# Designing a minibinder against a bacterial PhnB-like protein

A tryptophan on a beta strand is the most distinctive residue of this site on a bacterial PhnB-like domain-containing protein. Nearby, a target helix presents several methionines to the binder, a three-helix protein of 67 residues. All structures and outcomes here come from computation, with nothing measured.

Target sequence: MPDTQKLAVCLWFDNNAEEAVAFYASVFPDLKTLGTLNYPADETGAKRVLTIEFELFGNSMIALNGGPHFHFNEAVSLVVNCDNQSEIDTYWDKLVEGGSAQQCGWLKDRYGLSWQIVPRALPKLLNGSDPGKSARVMAAMMSMIKLDLNALQAA

Starting binder: QERERLERAFERLAEPLYRALERRAERAGDPKVREETRKVEELLEKAGEKNPPQGILAAATMLRMLQ

Backbone model:
Amino acid sequence: MPDTQKLAVCLWFDNNAEEAVAFYASVFPDLKTLGTLNYPADETGAKRVLTIEFELFGNSMIALNGGPHFHFNEAVSLVVNCDNQSEIDTYWDKLVEGGSAQQCGWLKDRYGLSWQIVPRALPKLLNGSDPGKSARVMAAMMSMIKLDLNALQAA
Amino acid sequence: QERERLERAFERLAEPLYRALERRAERAGDPKVREETRKVEELLEKAGEKNPPQGILAAATMLRMLQ
């Protein structure tokens, strides 16, 4: 039954894709490893992983050991629309470990990949009938690194 | 040079956000809402000055979520 999705996201790593996928699996219980492809054996017979295919929240992903030639930046980011503060706390706290906390729910993980960990409810808070509330929610967001849904709701 | 490029990027994101905020404040017709809007604009300008890359991320995030 499983078919390759029409679109997949390929993540370029130097040589640590196995570690990276294991790390993401420790953050997201939903992550499912689908398969591994190896480089052809070198002259010593050593095996090295070329790609790991995985699925995350129903999205097809490929982790590629491509060497030290390319690096992640903010031009591509993964947005996780969280249902509650428990999800925000769990994902943000784990993903940011060894990486860089940024602002308004942005972070770079330890591999340099950009994430946005945001509450699904935030657009409703910003676009309600009370423009004063919208302004207060925005002001509160400007003071936040990890987003606090209760504080945004109470603004 | 790089800083100037980042500042221009910030301004391009911040300007439509300010317009949207100001339109909402005008529709409300409430001086308190106008002042709260001004505070947001001040905070965002400070973020863009202190750390332009972070200000860009903040502005883009807010603009994406505001309808």
């Amino acid at each position: 039954m499983p078919d390759t999705q029409k679109l997949a996201v390929c993540l370029w790593f130097d040589n640590n894709a196995e570690e990276a996928v294991a790390f993401y699996a420790s953050v997201f219980p939903d992550l499912k490893t689908l398969g591994t492809l190896n480089y052809p054996a070198d002259e010593t017979g050593a095996k090295r992983v070329l790609t790991i295919e995985f699925e995350l929240f129903g999205n097809s992903m490929i982790a590629l050991n491509g060497g030290p030639h390319f690096h992640f930046n903010e031009a591509v980011s993964l947005v996780v629309n969280c249902d509650n503060q428990s999800e925000i706390d769990t994902y943000w706290d784990k993903l940011v470990e060894g990486g860089s906390a940024q602002q308004c729910g942005w972070l770079k993980d330890r591999y340099g990949l950009s994430w946005q960990i945001v509450p699904r409810a935030l657009p409703k808070l910003l676009n309600g009938s009370d423009p004063g509330k919208s302004a207060r929610v925005m002001a509160a967001m400007m003071s936040m690194i990890k987003l606090d849904l209760n504080a945004l709701q109470a603004a | 040079q790089e800083r100037e490029r980042l500042e221009r990027a910030f301004e391009r994101l911040a300007e439509p956000l300010y317009r949207a905020l100001e339109r909402r404040a005008e529709r409300a017709g409430d001086p308190k809402v106008r002042e709260e809007t001004r505070k947001v604009e001040e905070l965002l300008e400070k973020a863009g000055e202190k750390n332009p890359p972070q200000g860009i991320l903040a502005a883009a995030t807010m603009l994406r979520m505001l309808q």

Residues numbered up to 67 belong to the binder, and all higher numbers to the target. Each mutant is compared with the parent sequence, the best design at that point.

## P16->R/L57->I/M65->F

What happens when an arginine in helix 1 accompanies two hydrophobic swaps in helix 3?

Result: The combination is predicted to be neutral, and the parent stays. Position 16 has no lasting target contact either way. I57 keeps W106 but loses E74 and Q102, while F65 gains P123 at the expense of V118 and a backbone hydrogen bond to N127. Individual effects cannot be separated.

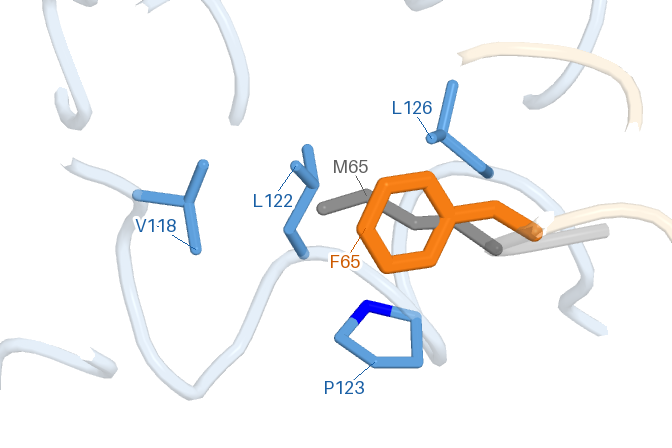
M65->F beside target V118, L122, P123 and L126, with the old side chain gray, the new one orange and the target's residues blue. In every panel, a dashed line is a polar contact in that particular model; the text goes by what most predictions agree on, which may be fewer bonds.

## V40->T

How does helix 2 respond to a hydroxyl in place of a methyl group?

Result: The modelled interface improves, and this mutant becomes the parent sequence. V40 lay against A135, M138 and A139. Threonine, similar in shape, retains M138 and hydrogen-bonds to the backbone of A139. That bond may explain the gain, which comes despite the loss of the E36 salt bridge to R136.

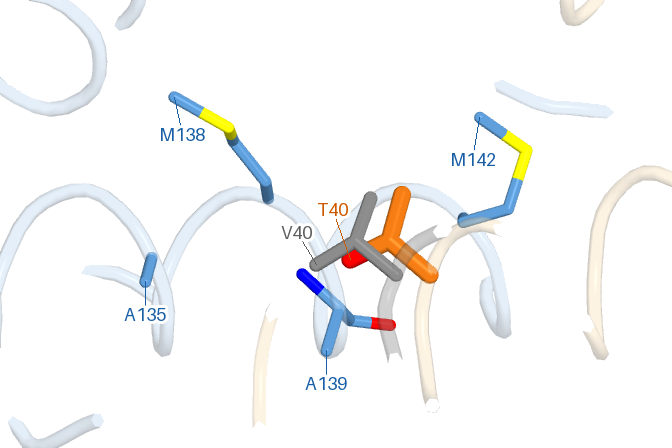
V40->T with target A135, M138, A139 and M142.

## L43->I

Does side-chain branching matter one turn further along helix 2?

Result: The mutation is predicted to be neutral and is not kept. Isoleucine rests against M142 and S143 just as leucine does, suggesting that either shape fits.

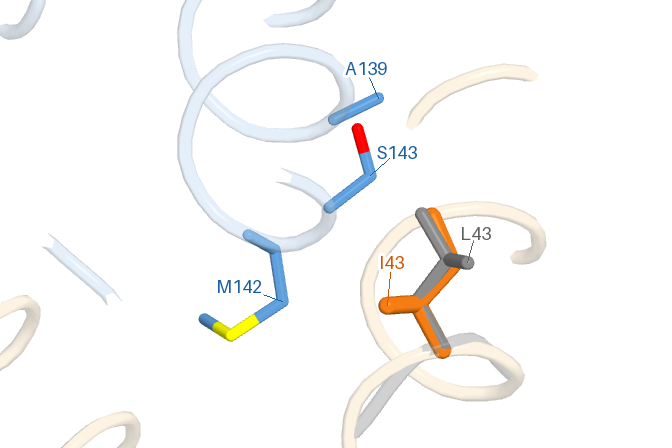
L43->I with target A139, M142 and S143.

## L57->I

What does this helix 3 swap do alone?

Result: The modelled interface is essentially unchanged, so L57 stays. Isoleucine gives up leucine's contact with E74 but holds Q102 and W106. An aliphatic side chain of the same size appears to serve equally well beside the tryptophan.

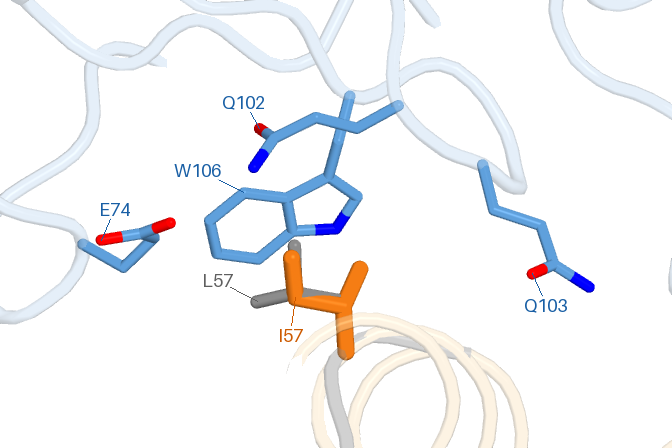
L57->I with target E74, Q102, Q103 and W106.

## L66->R

What follows from placing arginine in the binder's C-terminal tail?

Result: The mutation is expected to hurt and is discarded. R66 keeps leucine's contact with M138 and adds a hydrogen bond to the L126 backbone. However, R24 loses its contacts with N127 and M138, so the new positive charge may be disturbing the binder's existing arginine.

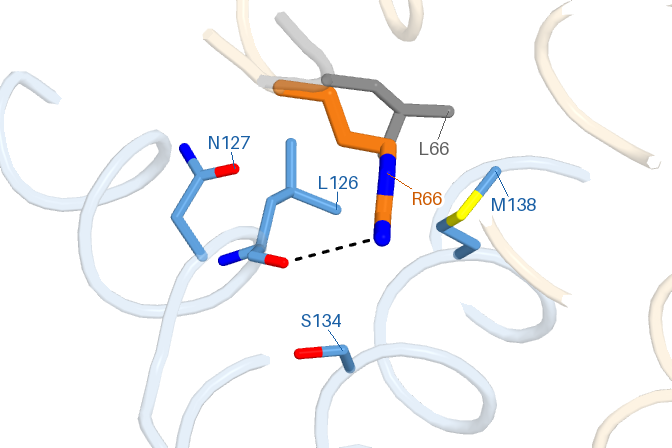
L66->R with target L126, N127, S134 and M138.

## V33->L

How does a longer hydrophobic side chain fare early in helix 2?

Result: This mutant is inferior by the score, and valine remains. Both residues touch P131, but with leucine A28 loses P131 and E36 loses A135, although E36 regains its salt bridge to R136. The extra bulk may shift how this end of the binder sits.

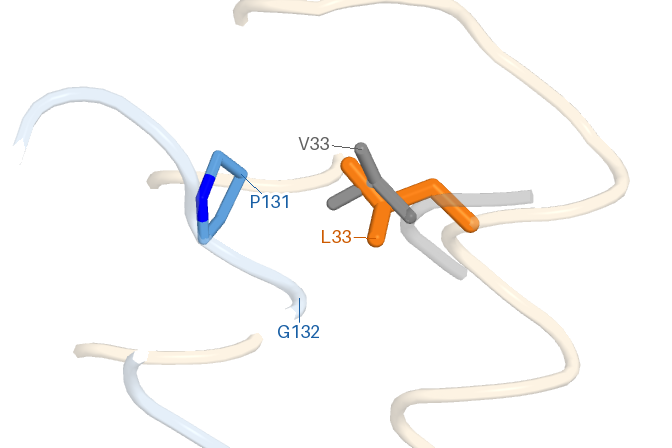
V33->L with target P131 and G132, the old binder superimposed on the new pose.

## L57->F

What is the effect of an aromatic ring at this helix 3 position?

Result: The modelled interface deteriorates sharply, and the mutation is dropped. F57 meets the same E74, Q102 and W106 as leucine, so its own contacts do not explain the loss. The ring may be too bulky: contacts shift as far away as T40, whose hydrogen bond moves from A139 to A135.

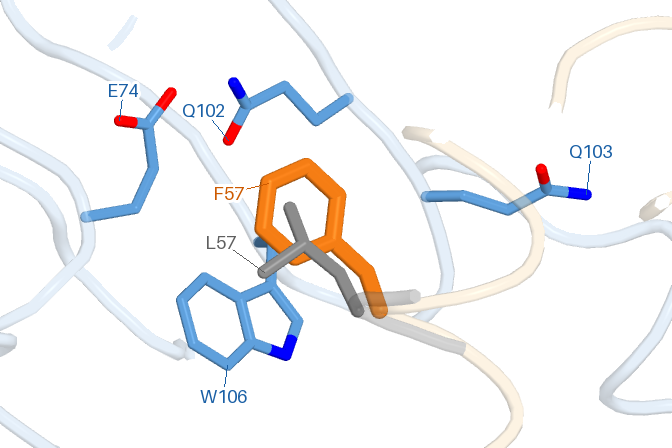
L57->F with target E74, Q102, Q103 and W106.

## K32->E/P53->K/M65->F

What comes of a charge reversal in helix 2, together with a lysine and a phenylalanine in helix 3?

Result: The trio is predicted to be beneficial and is carried forward. K32 and P53 had no persistent target contacts, whereas E32 forms a salt bridge with R136 and K53 forms one with E74. F65 trades V118 for P123, keeping L122, L126 and the backbone bond to N127. Charge pairing is a plausible contributor, but no mutation is isolated.

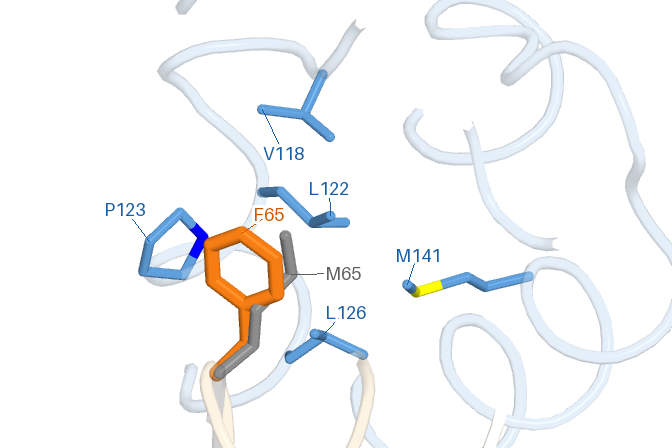
M65->F with target V118, L122, P123, L126 and M141.

## L43->K

What if this helix 2 leucine becomes a charged residue?

Result: The score hardly moves, and the parent is retained. Lysine preserves the contacts with M142 and S143, probably through its hydrocarbon stem, and adds a hydrogen bond to the A139 backbone. An extra bond evidently need not bring a predicted gain.

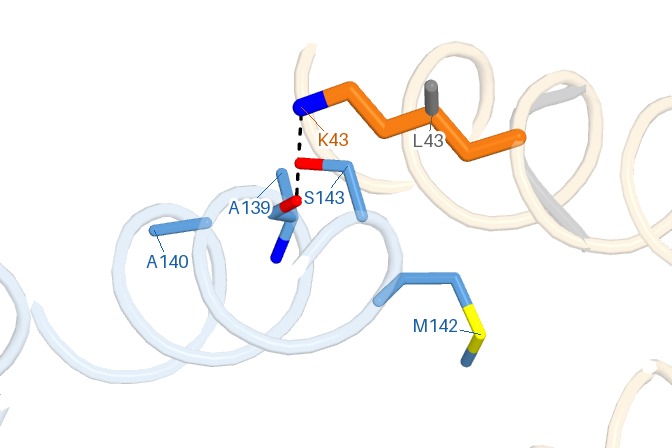
L43->K with target A139, A140, M142 and S143.

## L21->F/E36->V/L57->Q

How does the binder take one mutation in each helix?

Result: Together they are predicted to be deleterious, and none is kept. F21 settles against M138, which leucine only grazed, and V36 retains A135 and R136. Q57 keeps W106 but loses E74 and Q102, and T40 loses its bond to A139. A polar amide may suit the tryptophan poorly, though any of the three could be responsible.

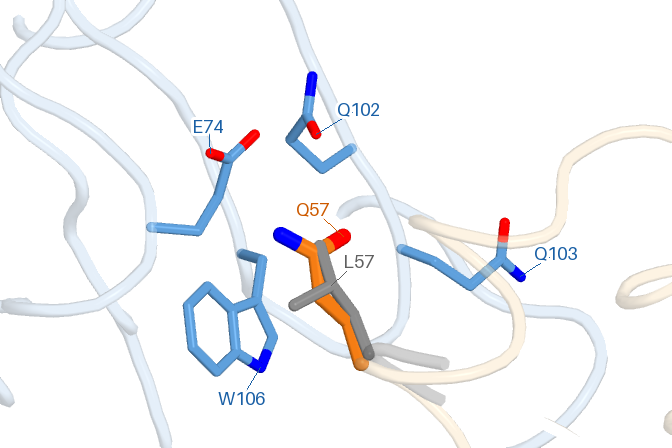
L57->Q with target E74, Q102, Q103 and W106.

## L66->K

How does lysine fare in the tail?

Result: It is expected to hurt substantially, so L66 stays. K66 retains M138, touches L126 and hydrogen-bonds to its backbone, while R24 loses its own bond to that backbone and its contacts with N127 and M138. As with arginine, a long cation here seems to compete with R24.

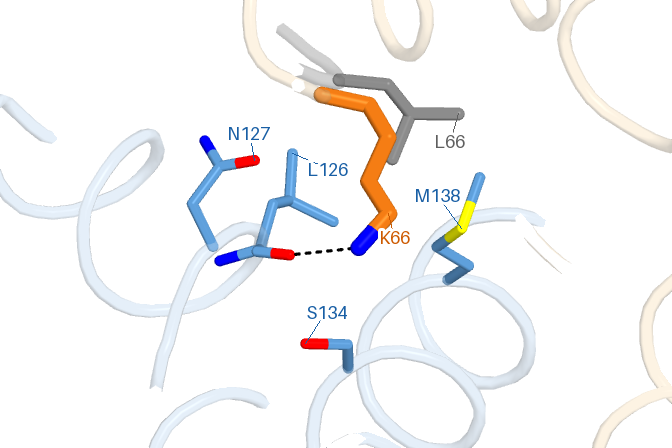
L66->K with target L126, N127, S134 and M138.

## A47->I

What does a larger side chain do late in helix 2?

Result: The modelled interface improves, giving a new parent sequence. Alanine made no consistent target contact, but isoleucine reaches Q103 and M142, probably filling unused space. Elsewhere, F65 gains V118 and M141, while T40 loses M138 and T61 loses M141.

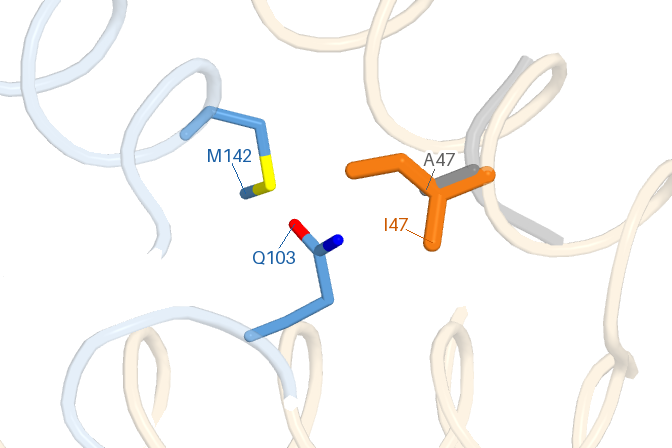
A47->I with target Q103 and M142.

## L17->H

What happens when histidine replaces a leucine in helix 1?

Result: The mutant is far inferior by the score and is set aside. Both residues only brush M142, so direct contact explains little. Leucine may support the binder's own core, where a polar ring would fit badly. Consistent with a wider shift, R24 loses M138, T40 its A139 bond and Q54 its packing against Q103.

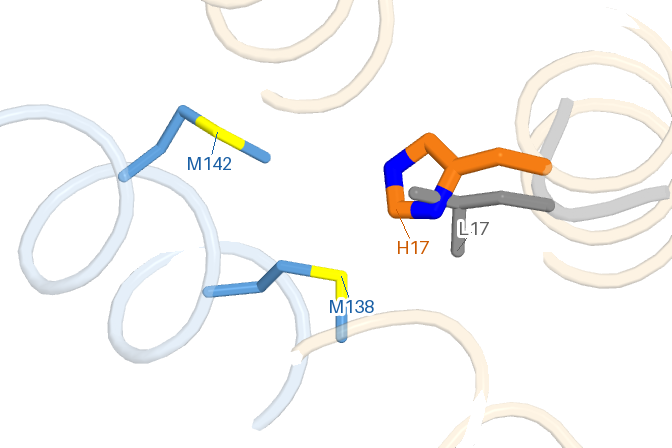
L17->H with target M138 and M142.

## Q54->R

What does arginine do in place of glutamine early in helix 3?

Result: The change is predicted to be neutral, and Q54 remains. Glutamine touches Q102 and Q103 and hydrogen-bonds to the Q103 backbone. Arginine keeps Q102 and bonds to the A101 backbone instead, apparently an even exchange.

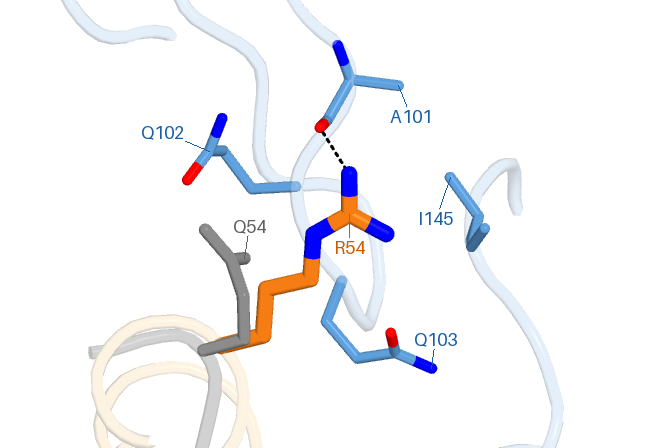
Q54->R with target A101, Q102, Q103 and I145.

## E36->D

Does the length of this helix 2 acid matter?

Result: The modelled interface deteriorates, and the parent stands. D36 still touches A135 and R136, but E32 loses its salt bridge to R136 and L43 loses S143. The shorter side chain may position its charge awkwardly, and aspartate is also less suited to helices.

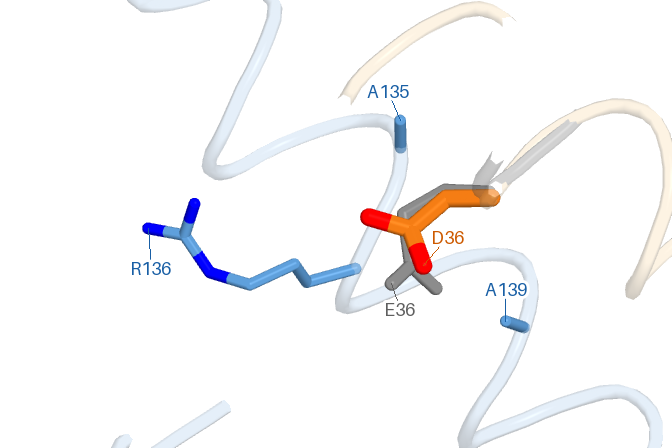
E36->D with target A135, R136 and A139.

## Q1->S/E36->Q/L43->I

What results from changing the N-terminus along with two helix 2 residues?

Result: This mutant is superior by the score and becomes the parent sequence. Position 1 stays clear of the target, Q36 keeps A135 and R136, and I43 keeps M142 and S143, while I47 loses M142. These contacts do not explain the gain. L43->I was neutral in an earlier parent, and removing a charge near E32 might help, but the credit cannot be assigned.

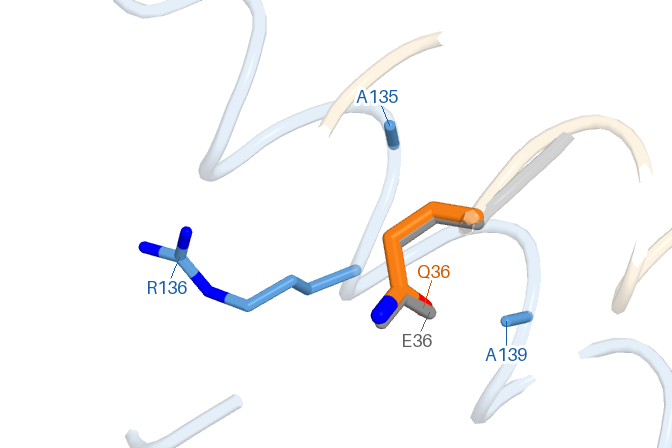
E36->Q with target A135, R136 and A139.

## P16->R/L66->T/Q67->R

How do two tail mutations behave alongside an arginine in helix 1?

Result: The modelled interface is about as good as before, and the parent is kept. R16, like proline, has no steady partner on the target. T66 only skims M138 and N127, where leucine packed against M138. R67 keeps the backbone bond to N127 and also leans on that residue. In this combination, a small uncharged residue at 66 seems tolerable.

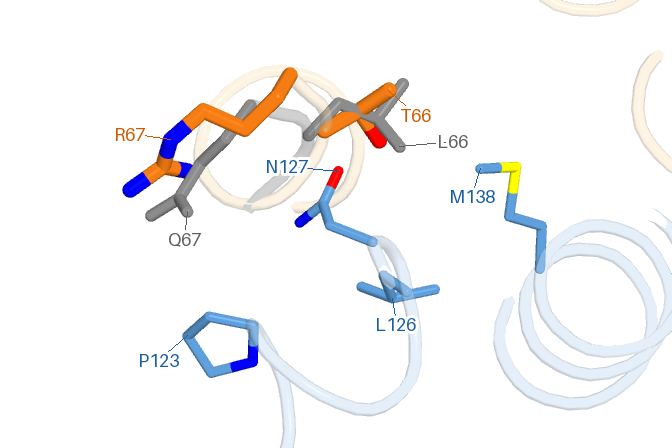
L66->T/Q67->R with target P123, L126, N127 and M138.

## Q67->R

What does the terminal arginine do alone?

Result: It is predicted to be neutral and is not adopted. The backbone hydrogen bond to N127 persists with either side chain, and arginine's added packing there brings no evident benefit. This also suggests that it was not masking a large penalty in the previous mutant.

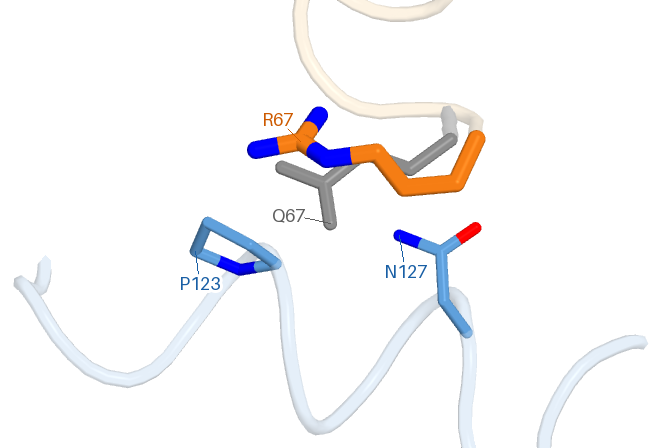
Q67->R with target P123 and N127.

## The final design

The best design carries Q1->S/K32->E/E36->Q/V40->T/L43->I/A47->I/P53->K/M65->F. It is far superior to the start by the score, and its interface is predicted with confidence.

Final binder: SERERLERAFERLAEPLYRALERRAERAGDPEVREQTRKTEEILEKIGEKNPKQGILAAATMLRFLQ

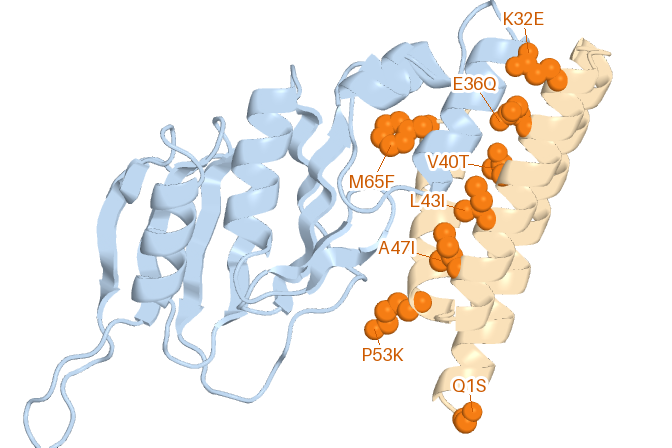
The whole final complex, with the target pale blue, the binder pale orange and side chains that differ from the start as orange spheres.

## What this target wants from a binder

The predictions favor a largely hydrophobic center. Binder L21, L44, M62 and L66 cover the methionine patch of M138, M141 and M142, while F65 lies against V118, L122, P123 and L126. Beside W106, they favor leucine or isoleucine at 57, with T61 supplying a hydrogen bond. Two single mutations are predicted to help: threonine at 40, bonding to the A139 backbone, and isoleucine at 47, reaching Q103.

Around this center, the favored design pairs E32 with R136 and K53 with E74 and carries a neutral Q36, although these arrived only in combinations. R24 hydrogen-bonds to the L126 backbone and N127. Positions 43, 54 and 67 tolerate the alternatives tried.

The predictions argue against extra bulk at 33, phenylalanine at 57, aspartate at 36, histidine at 17, and arginine or lysine at 66, where a new hydrogen bond comes at the expense of R24's contacts.